The target is a Legionella protein containing a PD-(D/E)XK nuclease domain, and the sequence shown may be just one domain of it.

Target: MKQGGSYANSSGGVLEGLVEFALTKKGFTVVRYKDWKLNPSSYGEELLLKNVPYEGLYKHASATEFVLMSKAYNLNTRIECKWQQVSGSVDEKLPYLFLNCSEKMMEPHIIILLDGGGAKPGAIEWLRDACEKFNIKEASTSKRKIDLMTHVTHNQF

Starting antibody Fv: VH: QVQLVQSGAEVKKPGASVKVSCKVSGYNIGILGTHWVRQAPGKGLEWMGGFYSVYEGAIYAQKFQGRVTMTEDTSTDTAYMELSSLRSEDTAVYYCATSKDYSVTSTRFDPWGQGTLVTVSS VL: QSVVTQPPSVSAAPGQKVTISCSGSSSKIGQYDVSWYQQLPGTAPKLLIYDDDERASGIPDRFSGSKSGTSATLGITGLQTGDEADYYCGTYDSRLKDLVFGGGTKLTVL

The two are predicted to dock like this:
């Protein structure tokens, strides 16, 4: 279908909105990390925290779009969203992203959401292979996992 | 130029249902979402819910959960809000509005329909 | 009672400046993006400000938005008689998991 208007030009929030929609439908509370941190008990145990900080590889403050926390489902999952409509900038950033996921993010489960159609197949294949190798290596030790999700729909959550 | 044109005023008895339509022109309804906000006479704005077209689903305000259904027909670019088990307290002007944001935490609604008066009286 | 509080009314003379506040029962209001709406008598609401401080298309720069850690504020300078309207803030309430509007502020231009 042909599309028009300002919506078609606002691609940066599609993956973030998808995660928010899916988890809101499942009863999760969407709250910014900085607000949650000030009074964690006031938000319950089923949380989708937004803009959650971590220290990146270069020791700079960084953040991912979400951390998903659930007592009922035993979840502690960091979620990074990458939307790329044209080839180039994301492809070159995938190795850096993977290294941050594997070395700097502390959550036991990390999900990388990659969509928009623009990332090169070889870059996606490299990233998928890197995640698989990490998961195999970590299965007998930390049991940490990094999952790559592409062609994302709200039903996958 | 995007325009939202709503169906005409309705008079209903308590216990009935009402279905208000909102036809969108100049814009493909399947890209963004449509939200519904009502305003009782002399009162403020009350969000009822939104249908998020790109996610093919709705989120309803807690107050209306179980009584409201929001749908769309992309072939006619028309959004619908149906409210059941009407009470006199449901007398209000019902507005549709287009979401300008993918986020479910956003109140960025532009433009709005002209409103539909629904009167519930015995 | 609205979860989000606005003064019920404000007034000022043409050419003057007013501010309209939007606050919650705790420091939760202004924790999410805030929108501001103008509703002229007998008409649908019109978006003025979104994302705390971004003007909607076609809105003159005498309308401005700002947010502190505890509240959001709509500022209107150079008041005109045509600005006489009801004004609403909108935001997200994470406890209700609902979008919410403030109770509204009636601006009178005297």

The site spans a helical face running from Val14 to Lys25, a loop at Gly27 and Phe28, and a strand from Thr29 to Arg32, with Asp35, Tyr43 and Lys50 nearby. Antibody residues are marked VH or VL and numbered sequentially along each chain; unmarked residues are the target's. Every complex here is a computer model, and every binding outcome is a prediction drawn from it.

Problem 1. What does VH Ile31 to Lys, in CDR-H1, do to the starting design?

Solution. It is expected to enhance affinity, and the variant becomes the current lead. The isoleucine rested against Tyr7, while the lysine makes no lasting contact. That hydrophobic contact is evidently dispensable, though the contacts do not explain the gain.

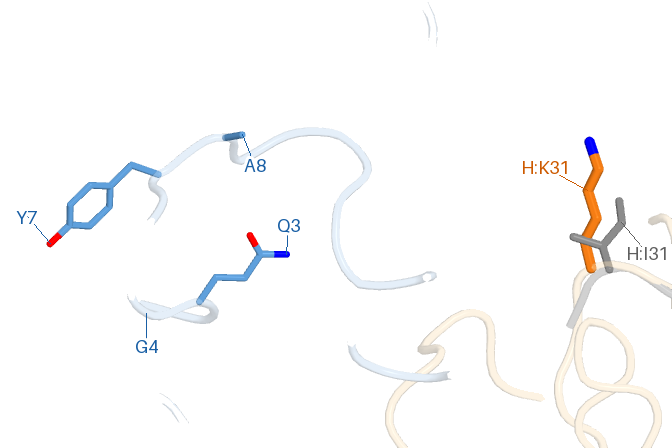
VH Ile31 to Lys near Tyr7 and Ala8, with the old side chain gray, the new one orange and target residues blue. Each close-up shows one of several predicted models, with close polar atoms joined by dashes; the text counts only contacts that most of the models share.

Problem 2. How does VH Ser103 to His, in CDR-H3, compare with the current lead?

Solution. It scores about level and is not kept. Histidine preserves serine's hydrogen bond to Glu20 and also leans against that residue, while VL Tyr32 gains a backbone hydrogen bond with Val31. Either donor seems to satisfy the carboxylate.

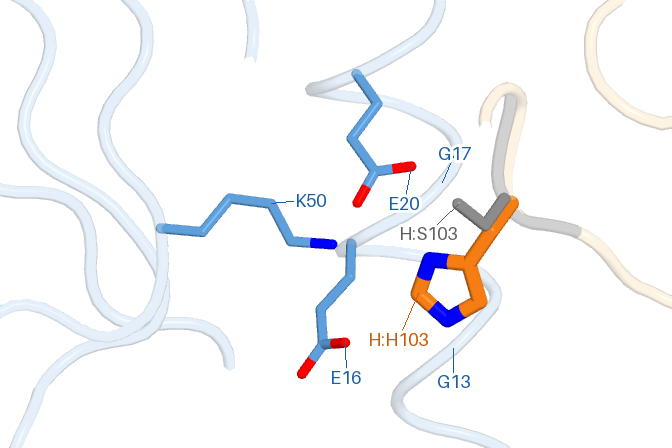
VH Ser103 to His beside Glu16, Gly17 and Glu20.

Problem 3. What follows from VH Tyr55 to Ile and VH Ile59 to Val in CDR-H2, plus VL Ser94 to Thr in CDR-L3?

Solution. The variant is a poorer predicted binder and is dropped. VH Tyr55 lay across Gly17, Leu18 and Phe21 and hydrogen-bonded to the backbone of Val14 and Leu18. Isoleucine, lacking ring and hydroxyl, meets only Phe21 and His154. VH Val59 loses Thr24, VL Thr94 loses a faint contact with the strand, and the antibody docks differently. The tyrosine is a plausible main cause, but this step cannot isolate it.

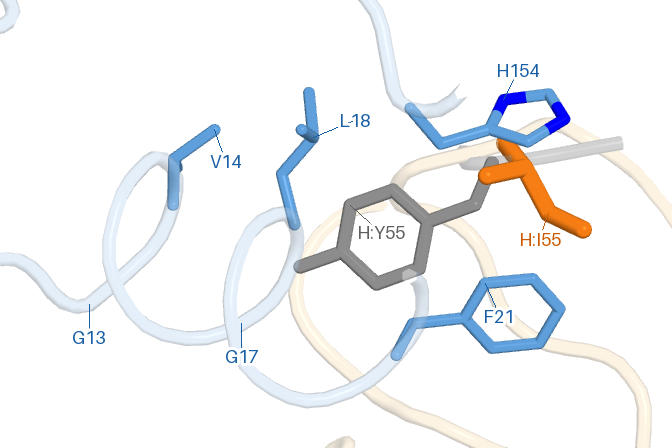
VH Tyr55 to Ile among Val14, Gly17, Leu18, Phe21 and His154.

Problem 4. What is the effect of VH Tyr102 to Gln, in CDR-H3?

Solution. It is predicted to weaken binding, so the tyrosine stays. The ring covered Gly13 and Val14, whereas glutamine finds no stable partner. The antibody moves, losing hydrogen bonds to Val14, Glu20 and Lys25. A broad ring probably suits the flat surface at a glycine and steadies neighboring contacts.

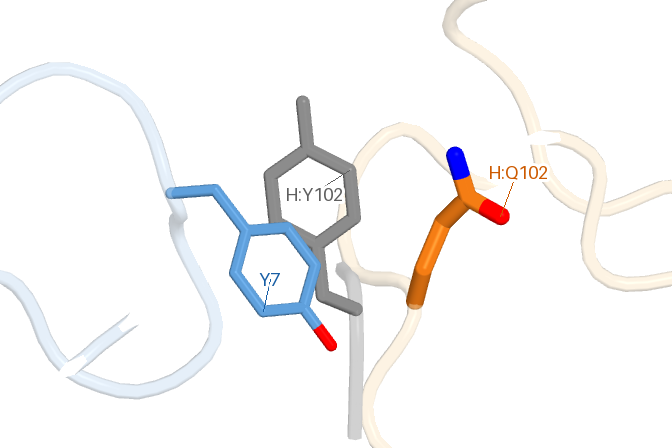
VH Tyr102 to Gln near Tyr7, with the old binder superimposed on the new pose.

Problem 5. How does VH Ser103 to Ala fare?

Solution. It scores below the current lead and is discarded. Alanine cannot hydrogen-bond to Glu20 through its side chain and merely grazes it. The binder slips, and VH Val104 loses its backbone bond to Glu20 too. Together with the histidine result, this suggests that the position needs a donor.

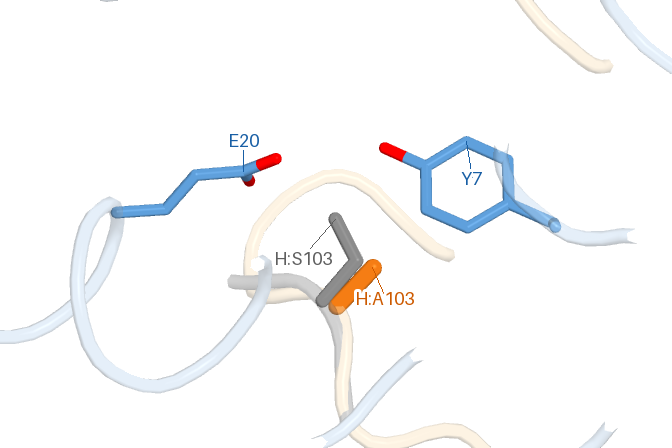
VH Ser103 to Ala with Tyr7 and Glu20.

Problem 6. What happens with VH Ile59 to Phe and VH Tyr102 to Trp together?

Solution. The pair is expected to reduce affinity sharply and is set aside. The original residues touched Phe21 and Thr24, and Gly13 and Val14, respectively. The variant cannot be placed reliably, so its contacts are unknown. Extra bulk may crowd the helix, but neither mutation can be singled out.

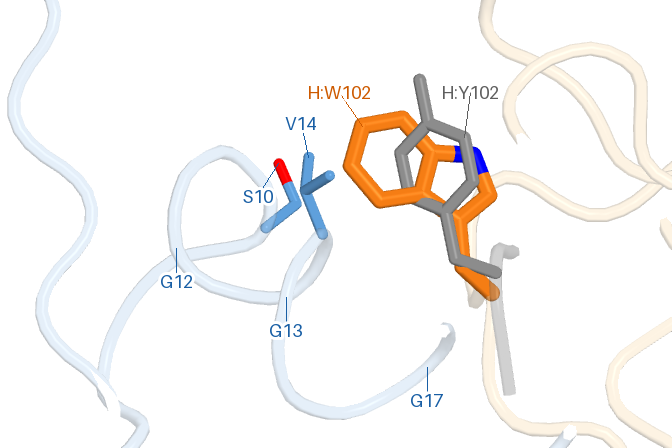
VH Tyr102 to Trp near Gly12, Gly13, Val14 and Gly17.

Problem 7. What does VL Gln31 to Ala, in CDR-L1, bring?

Solution. It is predicted to strengthen binding and joins the current lead. Alanine gives up glutamine's hydrogen bond and packing with Tyr43, but retains the Asp35 contact and the backbone bond to Arg32. VL Asp33 now forms a salt bridge with Arg32, perhaps because the smaller side chain lets the loop settle closer.

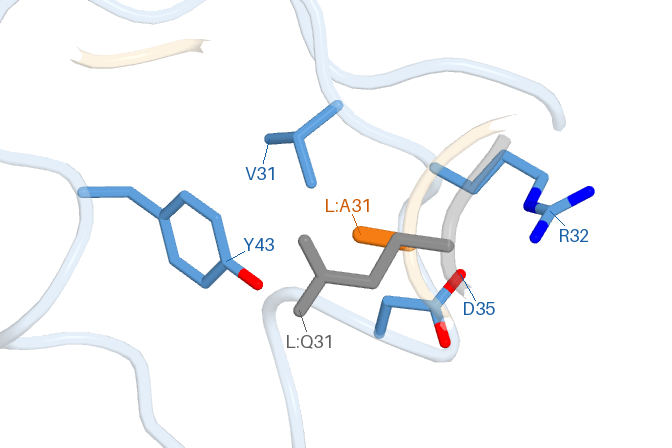
VL Gln31 to Ala beside Arg32, Asp35 and Tyr43.

Problem 8. What comes of VH Gly33 to Val, in CDR-H1, with VL Asp93 to Glu, in CDR-L3?

Solution. This is a better predicted binder, and both mutations carry forward. Neither position holds on to the target before or after, and VH Tyr102 loses its Gly13 contact. The interface offers no explanation; an effect on loop shape is possible.

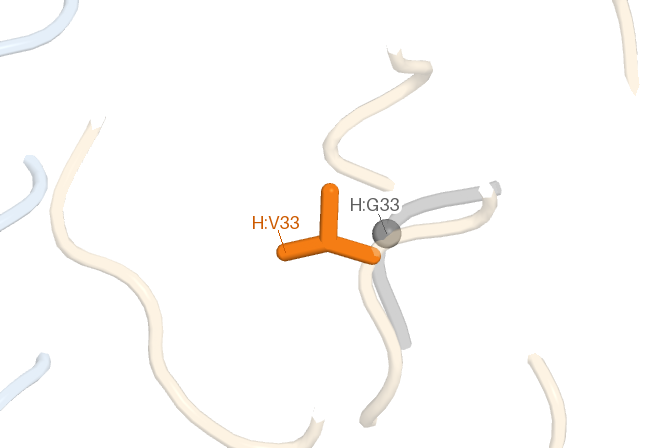
VH Gly33 to Val, with no target residue close enough to draw.

Problem 9. How does VL Asp98 to Glu, in CDR-L3, compare?

Solution. Predicted affinity is essentially unchanged, and the aspartate stays. Neither acid engages the target. Elsewhere, VL Arg95 gains a hydrogen bond to Ser42 and VL Tyr32 loses its packing against Val30.

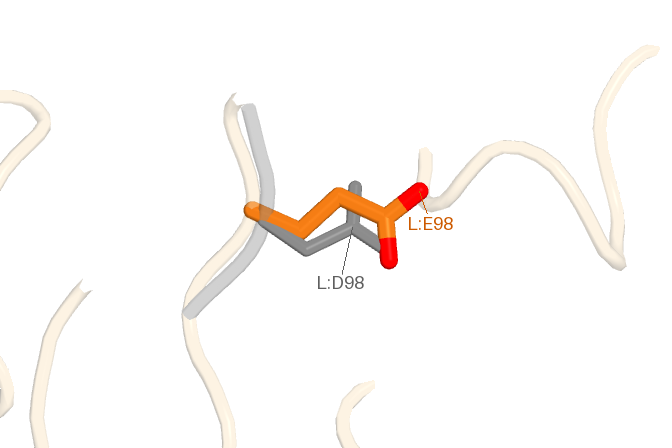
VL Asp98 to Glu, with no target residue within drawing range.

Problem 10. What about VL Asp53 to Asn, in CDR-L2?

Solution. It scores alongside the current lead and is not adopted. Neither residue has a regular target partner, so this charge seems to matter little.

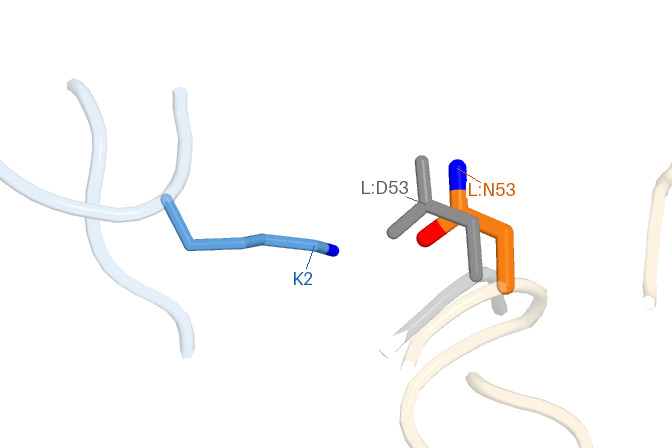
VL Asp53 to Asn, with the target's Lys2.

Problem 11. What does VH Gly30 to Ser, in CDR-H1, do?

Solution. Predicted binding holds steady, and the current lead stands. Glycine and serine both stay clear of the target, and the added hydroxyl appears harmless.

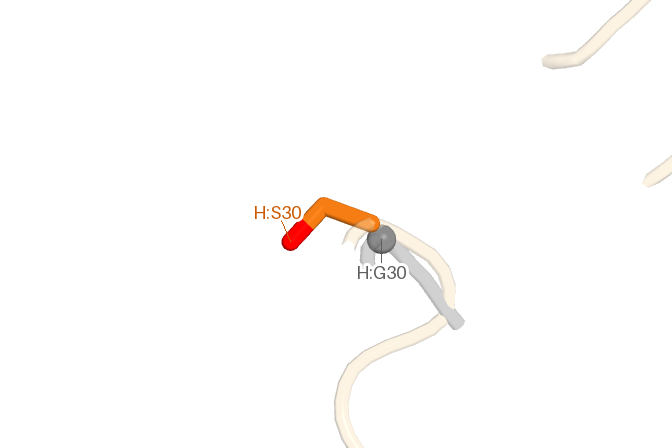
VH Gly30 to Ser, with no target residue near enough to show.

Problem 12. How do VH Tyr52 to Glu, in CDR-H2, and VH Tyr102 to Val fare together?

Solution. They are expected to reduce affinity and are not retained. VH Glu52 still meets Phe21, but puts a charge against a hydrophobic ring. VH Val102 trades Val14 for Gly13 and Gly17. Although new packing appears nearby, VH Tyr55 loses its hydrogen bonds to the helix backbone. Either mutation could be responsible.

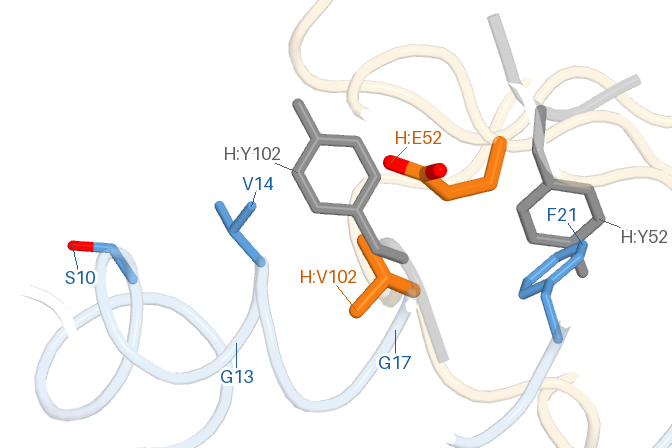
VH Tyr102 to Val and VH Tyr52 to Glu, with Gly13, Val14, Gly17 and Phe21.

Problem 13. What results from VL Tyr32 to Glu, in CDR-L1?

Solution. The variant is a comparable predicted binder, so the tyrosine remains. It lay along Val30 and Val31 and hydrogen-bonded to the Val30 backbone. Glutamate instead forms a salt bridge with Lys50, while VH Thr105 bonds to Lys50 and VL Ser94 takes over the Val30 bond. These polar contacts appear to compensate for the ring.

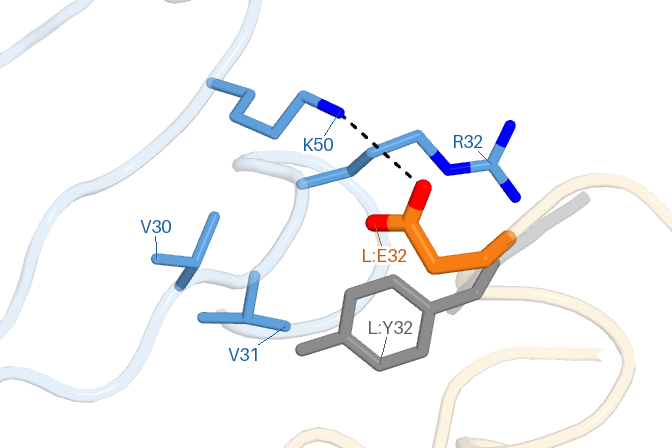
VL Tyr32 to Glu among Val30, Val31, Arg32 and Lys50.

Problem 14. What is the combined effect of VH Gly30 to Ser with VL Ser94 to Glu and VL Leu99 to Ala, both in CDR-L3?

Solution. The trio scores above the current lead and replaces it. VL Ser94 only brushed Thr29, Val30 and Tyr43; the longer glutamate settles against Thr29 and Tyr43, and VL Lys97 adds contact with Thr24. The other mutated positions remain off the target. Since VH Gly30 to Ser was neutral alone, the VL pair is the likelier source, though its members cannot be separated.

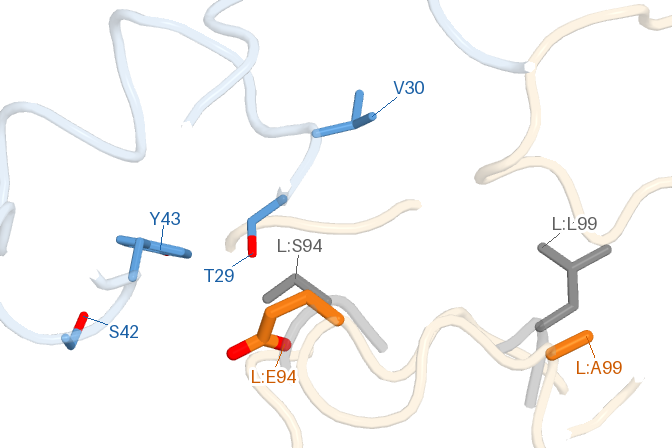
VL Ser94 to Glu and VL Leu99 to Ala, with Thr29, Val30, Ser42 and Tyr43.

Problem 15. What happens with VH Val104 to Leu, in CDR-H3, plus VL Tyr92 to Phe and VL Lys97 to Asn, in CDR-L3?

Solution. Binding is predicted to weaken greatly, and none is kept. VH Val104 nestled against Glu20 and Phe21, VL Tyr92 skimmed Thr24, and VL Lys97 stretched over Thr24, Gly27 and Phe28. No trustworthy arrangement emerges for the variant. Leucine may be too large or asparagine too short, but the cause is unresolved.

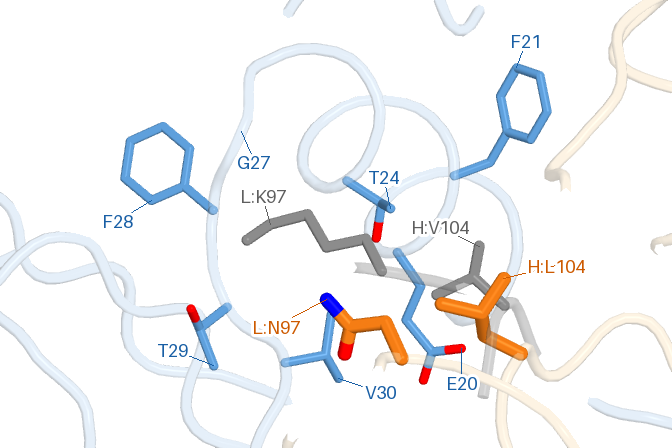
VH Val104 to Leu and VL Lys97 to Asn, with Glu20, Phe21, Thr24, Gly27 and Phe28.

Problem 16. How do VH Ile59 to Val, VH Tyr102 to Asn and VL Tyr32 to Pro compare as a set?

Solution. They score far below the current lead and are dropped. VH Val59 loses Thr24, VH Asn102 leaves Val14 and only skims Gly17, and VL Pro32 abandons Val30 and Val31 without glutamate's compensating salt bridge. The antibody also moves. Thinner contact with both helix and strand probably adds up.

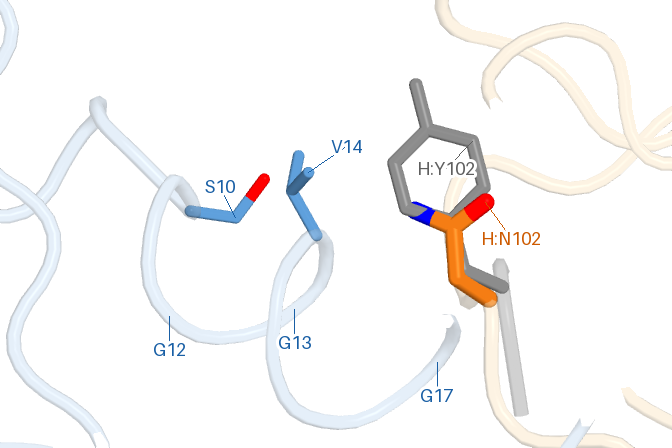
VH Tyr102 to Asn near Gly13, Val14 and Gly17.

Problem 17. What does VH Tyr52 to Phe do?

Solution. It makes no appreciable difference to predicted affinity and is not taken up. Both rings sit against Phe21, so the hydroxyl seems unnecessary.

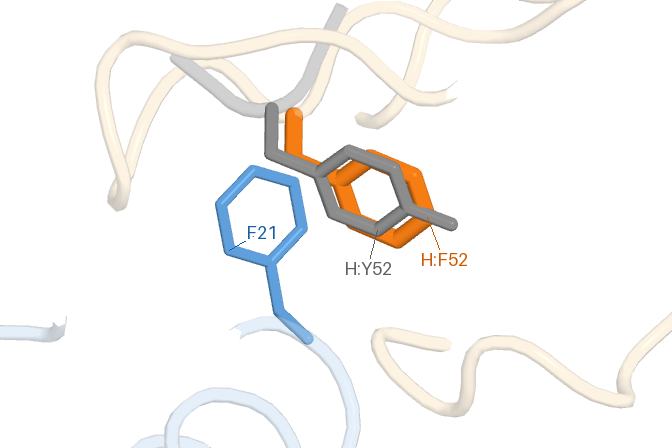
VH Tyr52 to Phe beside Phe21.

The best design comes from step 14 and is a far better predicted binder than the start, with a confidently modeled interface. It carries VH Ser30, Lys31 and Val33, and VL Ala31, Glu93, Glu94 and Ala99.

Final design: VH: QVQLVQSGAEVKKPGASVKVSCKVSGYNISKLVTHWVRQAPGKGLEWMGGFYSVYEGAIYAQKFQGRVTMTEDTSTDTAYMELSSLRSEDTAVYYCATSKDYSVTSTRFDPWGQGTLVTVSS VL: QSVVTQPPSVSAAPGQKVTISCSGSSSKIGAYDVSWYQQLPGTAPKLLIYDDDERASGIPDRFSGSKSGTSATLGITGLQTGDEADYYCGTYEERLKDAVFGGGTKLTVL

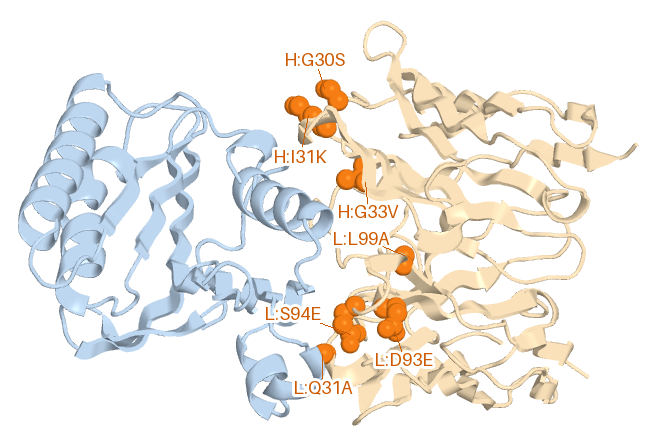
The final complex, with the target pale blue, the binder pale orange and side chains that differ from the start as orange spheres.

On the helix, the predictions favor hydrophobic cover for Phe21: an aromatic ring at VH 52, tyrosine at VH 55 that also bonds to the helix backbone, VH Ile59 and VH Val104. Support for the last three comes from contacts and combined mutations. Single mutations argue more directly for tyrosine at VH 102, over Val14, and a hydrogen-bond donor at VH 103 for Glu20.

Along the strand and loop, they favor a small residue at VL 31, with VL Asp33 pairing with Arg32. VL 32 accepts either tyrosine against the valines or glutamate toward Lys50. Long side chains at VL 94 and 97 appear to suit Thr29 and Tyr43, and Gly27 and Phe28, respectively. The models disfavor removing the Glu20 donor, replacing VH Tyr102, and resizing several contact residues at once.